# Reading an Acidic, Greasy Edge: A Minibinder Against a Cupin

The target is a cupin from Natronococcus, and the site studied here poses a mixed chemical problem. Its loops carry many acidic side chains, which favor positive charge in a partner. Between them lie nonpolar patches of leucine, isoleucine, valine and proline, which favor being covered by something greasy. A tryptophan and an arginine on neighboring strands complicate matters, since the arginine repels other positive charges. A good binder has to satisfy both characters at once.

The binder is a 78-residue minibinder. Nothing here was measured at the bench: the structures are modelled, and each effect was called from how a structure prediction model rated the interface. Each variant was built on the running best, the strongest design up to that point.

Target sequence: MTDPVVRSSDNVEYEPVDAADGLEKGVLIDESHGAPNFAIRRFTLAAGAEVPEHTNEVEHEQYVLEGTYVVGIGDEEFEVEAGDSLLIPAGTVHWYRNEGDEPGAFLCAVPNGDDEIELLE

Starting binder sequence: HSSEERERERERERRGRQYRIQAIEILQFVRRARRNNDPSVSKEEIKRLKKRAKRLMKKAPPGGEKYKRGFYAWMENQ

Predicted structure:
């Protein structure tokens, strides 16, 4: 039986993502907090940041919190804004580009499992 | 710099991205074939696919020096 958990936003530690200048990741709730099936993370995408083309072995569900930026998914490009929801299917090449002068941010839910960016290792 | 020049630059970026995506998709296929020990994909075919992916990536290497080094290092280790 897993105890309930509530974490203050002040307790979330954000770390730069090595492969993408201007992308930071904060783990909100994951397996280390007792969540057995998936994790929720918050990412910030600085103004001018780009995340290069990559894949993940698991799917990502995302909800845009702030900003307006471009997401490439497979062969398509989407301009997203706060309030939008996305599905990035497992194994699908995707990338991000924030050409605006404001930061972007999104929530990302991901199943437990291998979530490493394949093209960097 | 004119709006026409900016649009041509955007088109070159899109084409380059397509080459990189194709290269990545080839290498994903190779990785899955090796991971699953797929008998329909020979070692010789894997070598040809890696060479093709490398040519595609060289046509439009990713921007940024850090990203460029990461892509090539990963490709060399496949």
């Amino acid at each position: 039986m897993t105890d309930p958990v509530v974490r203050s936003s002040d307790n979330v530690e954000y770390e730069p993502v090595d492969a993408a200048d201007g992308l930071e990741k904060g783990v909100l709730i994951d397996e280390s907090h007792g969540a057995p099936n998936f994790a929720i993370r918050r990412f910030t995408l600085a103004a001018g940041a780009e995340v290069p083309e990559h894949t993940n072995e698991v799917e990502h569900e995302q909800y845009v919190l702030e900003g307006t930026y471009v997401v490439g998914i497979g062969d398509e490009e989407f301009e997203v804004e706060a309030g939008d929801s996305l599905l990035i299917p497992a194994g699908t090449v995707h990338w991000y580009r924030n050409e605006g002068d404001e930061p972007g941010a999104f929530l990302c839910a991901v199943p437990n499992g291998d979530d490493e960016i394949e093209l960097l290792e | 710099h004119s709006s026409e020049e900016r649009e041509r630059e955007r088109e070159r970026e899109r084409r380059g991205r397509q080459y990189r995506i194709q290269a990545i998709e080839i290498l994903q296929f190779v990785r899955r074939a090796r991971r699953n020990n797929d008998p329909s994909v020979s070692k010789e075919e894997i070598k040809r696919l890696k060479k093709r992916a490398k040519r595609l990536m060289k046509k439009a290497p990713p921007g940024g020096e850090k990203y460029k080094r990461g892509f090539y290092a990963w490709m060399e280790n496949q």

The model could not place the starting binder on the target with confidence, so its contacts are unknown.

## Arg20 to Leu

Arg20 sits on the binder's first helix. The change swapped a long, positively charged side chain for a nonpolar one. Predicted binding was weaker, and the starting design remained the running best. The variant had no reliable placement either, so no contacts explain the result. Losing a positive charge opposite an acidic target is a plausible cause.

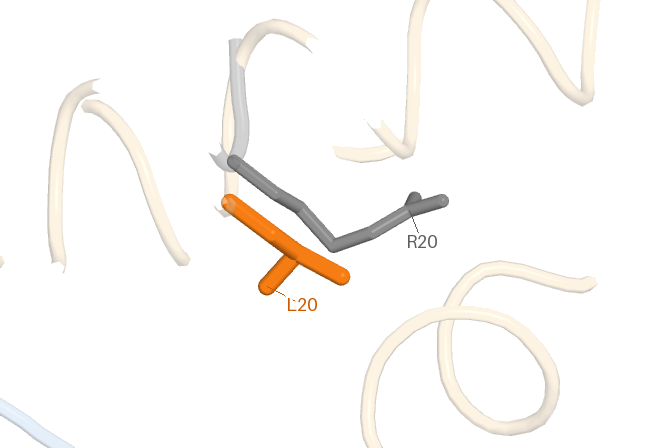
Arg20 to Leu on the binder, old side chain gray and new one orange; no target residue, which would be blue, is close enough to be drawn. In every panel, a dashed line is a polar contact in that particular model; the text counts only contacts that most of the models share.

## Arg20 to Gln, Ile24 to Val, Arg35 to Gln

All three positions lie on helix 1. Two arginines became neutral glutamines, and an isoleucine became the slightly smaller valine. The combination was predicted to weaken binding, so it was set aside. Again there was no trustworthy pose. The loss of two positive charges may have contributed, but the three changes cannot be separated.

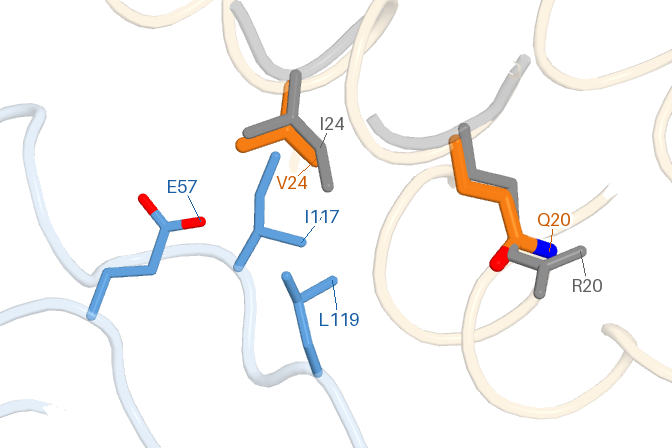
Ile24 to Val and Arg20 to Gln, with target residues Glu57, Ile117 and Leu119.

## Arg35 to Lys

This change, also on helix 1, kept the positive charge but altered the group carrying it. Predicted binding was stronger, and Lys35 was carried forward. The complex now had a pose that could be read, with Lys35 just reaching the target's Glu57. Opposite charges suit each other there, but arginine is positive too, so charge alone does not explain the gain.

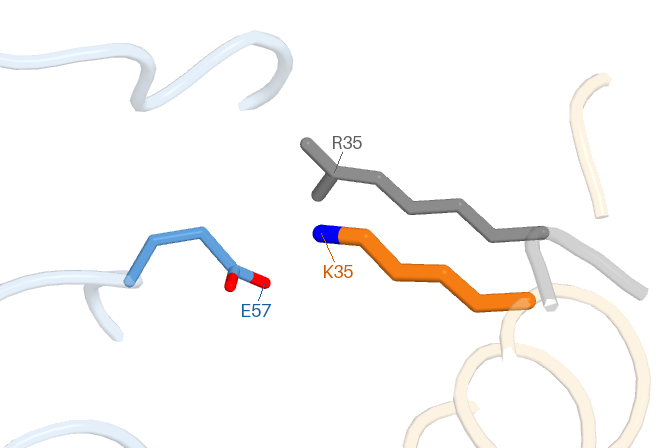
Arg35 to Lys, beside target Glu57.

## Tyr67 to Trp

In the new running best, Tyr67 on helix 3 lay against the target's Ala19, Pro52, Glu53 and Leu119, and its side chain hydrogen-bonded to the backbone of Glu53. Tryptophan is larger and still aromatic. The change was predicted to destabilize the complex, and Tyr67 stayed. No dependable pose came with the variant; the bulkier ring may have fitted this pocket less well.

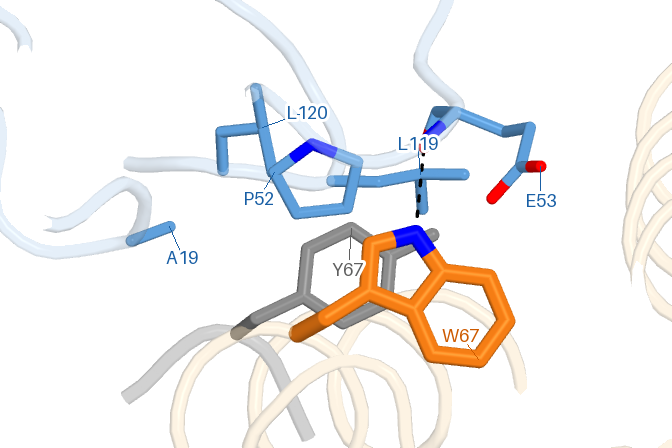
Tyr67 to Trp, near target Ala19, Pro52, Glu53, Leu119 and Leu120.

## Gln28 to Thr

Gln28, on helix 1, rested on the target's Thr55 and hydrogen-bonded through its side chain to the backbone of Gly91. Threonine is shorter. Predicted binding was weaker, and the running best was unchanged. The variant's contacts could not be read, but a shorter side chain probably covers less of this surface.

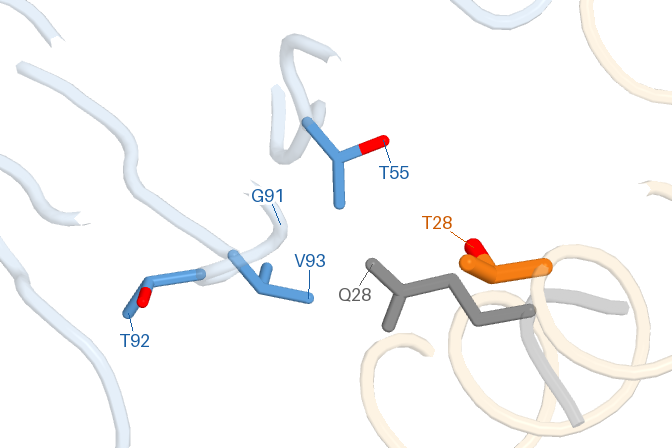
Gln28 to Thr, near target Thr55, Gly91, Thr92 and Val93.

## Arg32 to Met, Lys66 to Asn, Phe71 to Tyr

Arg32 made only a marginal contact with the target's Gly91. Lys66, on helix 3, lay against Asp18 and formed a salt bridge with it. Phe71, on the same helix, grazed Leu119. Together the changes removed two positive charges and added a hydroxyl to an aromatic ring. The variant was predicted to bind less well and was not kept. Losing the Lys66 salt bridge is a reasonable suspect, though nothing isolates it.

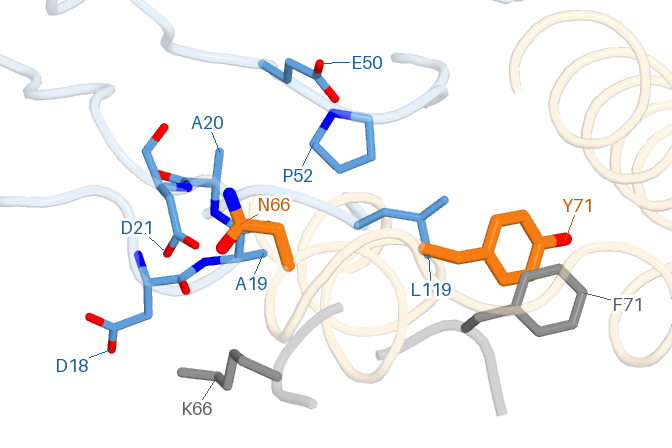
Lys66 to Asn and Phe71 to Tyr, around target Asp18, Pro52 and Leu119.

## Ile24 to Asn, Arg31 to Lys, Gly70 to Met

Ile24 was buried against the target's Glu53, Thr55, Val93 and Leu119. Arg31 paired with Glu57 in a salt bridge, and Gly70 came only near Leu119. This set put a polar side chain in a largely nonpolar spot, kept the charge at 31, and added bulk at 70. The prediction was weaker binding, leaving the running best in place. Polar Asn24 is the likeliest mismatch, but the trio was tested only as a group.

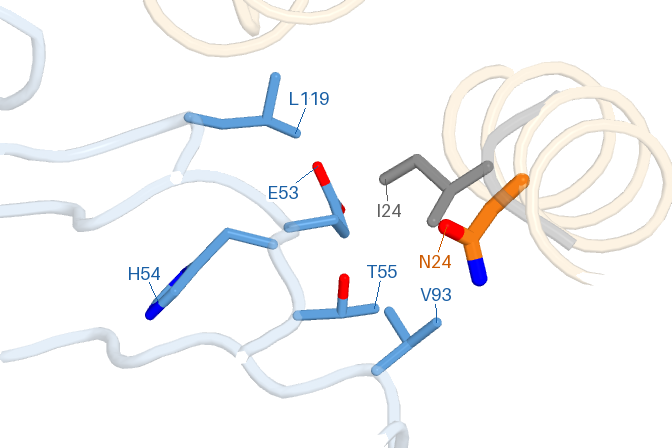
Ile24 to Asn, near target Glu53, Thr55, Val93 and Leu119.

## Arg17 to Lys

Arg17 bridged the target's Glu53 and lay against Trp95, despite sitting close to the like-charged Arg97. Lysine preserves the charge but lacks arginine's broad, flat end group. Predicted binding was far weaker, and Arg17 was retained. With charge unchanged, the likely loss is arginine's ability to pair with an acid while covering an aromatic ring.

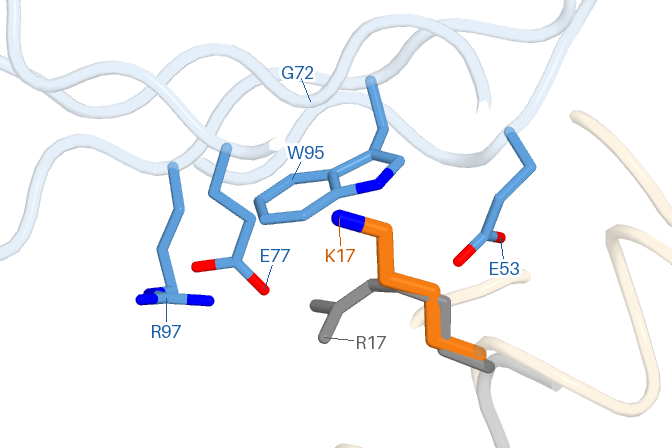
Arg17 to Lys, near target Glu53, Glu77, Trp95 and Arg97.

## Asn36 to Arg

Asn36, near the end of helix 1, had no lasting contact with the target. The change added a positive charge. The variant was predicted to bind more weakly, and Asn36 stayed. The contacts offer no explanation, though the result shows that extra positive charge is not automatically useful.

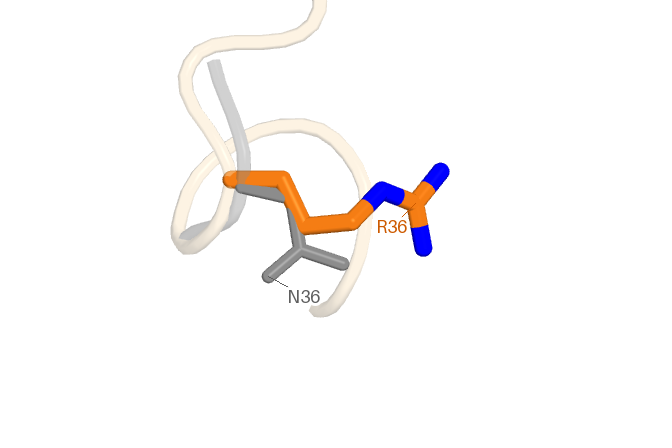
Asn36 to Arg, with no target residue close enough to be drawn.

## Trp74 to Tyr

Trp74, on helix 3, covered the target's Ile117 and Leu119. Tyrosine is a smaller aromatic with a polar hydroxyl. This change was predicted to destabilize the complex, and the running best stood. Less nonpolar surface over two greasy residues is the simplest explanation.

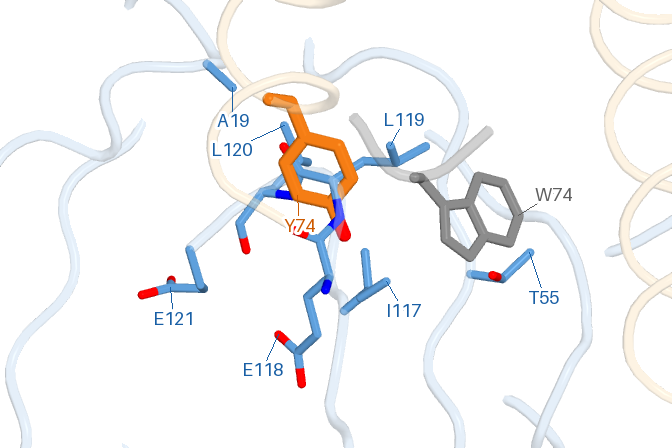
Trp74 to Tyr, near target Ile117, Leu119 and Leu120.

## Ile21 to Gly, Ile24 to Leu, Arg31 to Tyr

Ile21 touched the target's Glu53 and Val93, while Ile24 and Arg31 held the contacts described earlier. Here one nonpolar side chain vanished, another changed shape, and a salt-bridging arginine became an uncharged aromatic. Predicted binding fell sharply, so none of the three was adopted. Lost nonpolar cover and lost charge could both matter; the test does not apportion the damage.

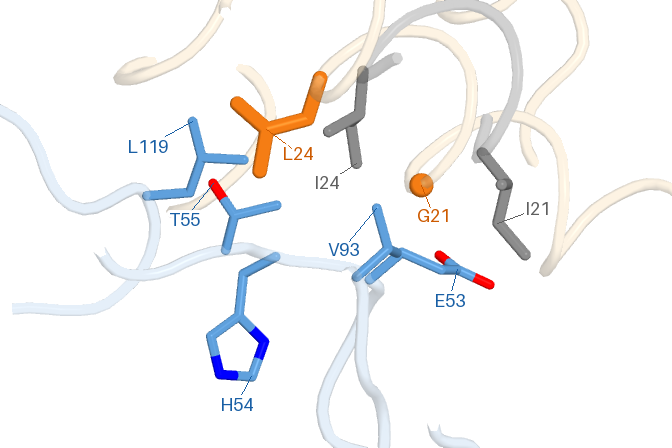
Ile24 to Leu and Ile21 to Gly, near target Glu53, Thr55, Val93 and Leu119.

## Gln28 to Tyr, Pro62 to Thr, Gly70 to Arg

Gln28 still had its contact with Thr55 and its hydrogen bond to the Gly91 backbone. Pro62, in a loop, touched nothing steadily, and Gly70 merely approached Leu119. Predicted binding was much stronger, and all three changes were carried forward.

Tyr28 now covered the target's Thr55, Glu57, Gly91 and Ile117. Arg70 formed a salt bridge with Asp18, lay along Leu119, Leu120 and Glu121, and hydrogen-bonded to the Glu121 backbone. Thr62 remained without steady contact. Elsewhere, Arg17 gained a salt bridge with Glu77, Lys35 gained one with Glu57, and Phe71 settled on Leu119, while Ile21 lost its contact with Glu53. The aromatic and the added charge both look well matched to their surroundings, but they arrived together.

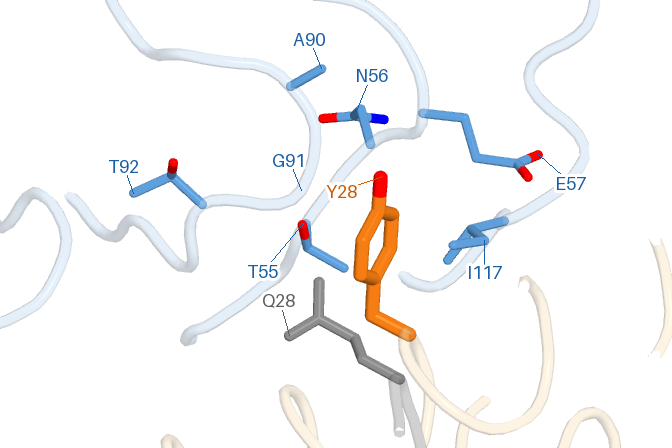
Gln28 to Tyr, near target Thr55, Glu57, Gly91 and Ile117.

## Tyr67 to Trp, with Tyr28 and Arg70 present

The same swap was then made on the new running best, where Tyr67 lay on the target's Pro52 and Glu53 and kept its hydrogen bond to the Glu53 backbone. Predicted binding was essentially unchanged, and Tyr67 was kept. Trp67 held that hydrogen bond and covered Pro52 and Leu119, though Tyr28 lost contact with Glu57 and Phe71 with Leu119. Retaining the hydrogen bond may be why the swap was tolerated here.

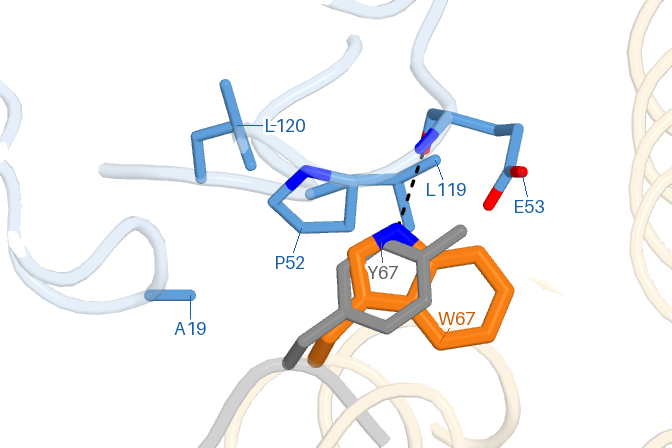
Tyr67 to Trp in the later background, near target Pro52, Glu53 and Leu119.

## Tyr28 to Asn, Gly63 to Leu, Tyr67 to Phe

Tyr28 and Tyr67 held the contacts just described, and Gly63, in a loop, only skimmed Pro52. The variant was predicted to bind far more weakly and was dropped. Asn28 hydrogen-bonded to the Gly91 backbone but lost the broad packing. Phe67 still covered Pro52 and Leu119 but, without a hydroxyl, lost the hydrogen bond to Glu53. Leu63 changed little. Arg31 also gave up its salt bridge with Glu116. The losses at 28 and 67 are both plausible causes, and they remain tangled.

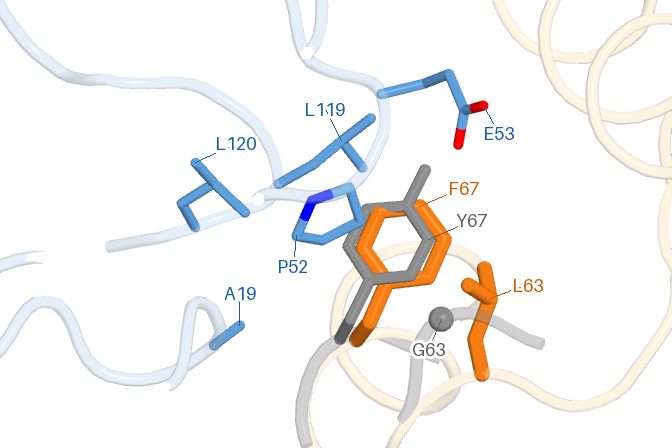
Tyr67 to Phe and Gly63 to Leu, near target Pro52, Glu53 and Leu119.

## Arg20 to Thr, Glu25 to Trp, Leu27 to Tyr

With a readable pose, Arg20 was seen to form a salt bridge with the target's Glu53. Glu25 lightly touched Val93, and Leu27 lay on Ile117. The changes removed a positive charge and introduced two large aromatics. Predicted binding was far weaker, and the running best held. Losing the Arg20 salt bridge fits the earlier results at that position, but the new bulk may also have hurt.

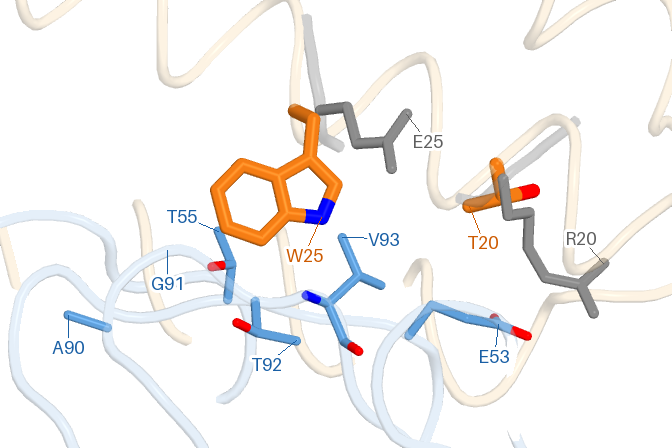
Glu25 to Trp and Arg20 to Thr, near target Glu53, Thr55 and Val93.

## Arg34 to Lys

Arg34, on helix 1, had no steady contact with the target, and lysine kept its charge. Predicted binding was much stronger, and Lys34 was carried forward. It too touched nothing steadily, and the one noted difference was a loss, the salt bridge between Arg17 and Glu77. The contacts do not explain this gain.

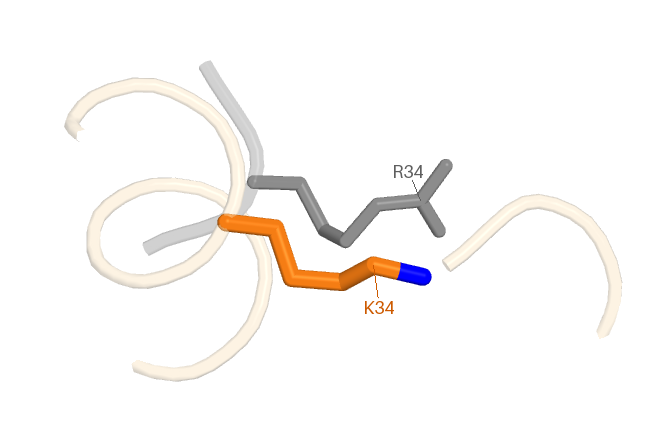
Arg34 to Lys, with no target residue close enough to be drawn.

## The overall best design

The last variant was the overall best, with far stronger predicted binding than the start and a confidently modelled interface. It carries Tyr28, Lys34, Lys35, Thr62 and Arg70.

Final binder sequence: HSSEERERERERERRGRQYRIQAIEILYFVRRAKKNNDPSVSKEEIKRLKKRAKRLMKKAPTGGEKYKRRFYAWMENQ

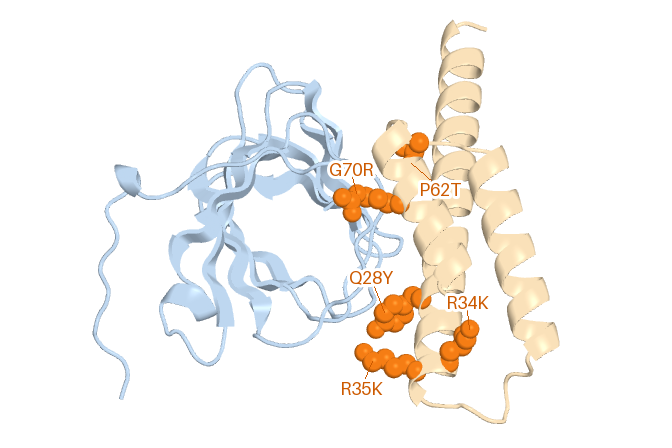
The whole final complex, target pale blue and binder pale orange, with the side chains that differ from the start as orange spheres.

## What this target wants from a binder

The predictions favor positive charge placed precisely against the target's acids. In the final model, Arg17 and Arg20 pair with Glu53, Arg31 with Glu57 and Glu116, Arg32 and Lys35 with Glu57, and Lys66 and Arg70 with Asp18. The type of charge matters too: position 17 favored arginine over lysine, while 35 favored lysine over arginine. Neutral replacements at 20 fared poorly every time, once as a lone change.

Between the charges, the interface favors nonpolar and aromatic cover. Ile21 and Ile24 face Val93, Trp74 covers Ile117 and Leu119, and Phe71 sits on Leu119. Position 28 seems to want a broad aromatic, and position 67 an aromatic that can also hydrogen-bond to the Glu53 backbone, though the evidence for both comes partly from combined changes.

The predictions advise against trimming Trp74, shortening residue 28, or adding positive charge where it meets no acid, as at 36. Polar or missing side chains at 21 and 24 also look risky, if less certainly. Finally, Lys34 is a reminder that a residue far from the target can shift a prediction for reasons its contacts do not show.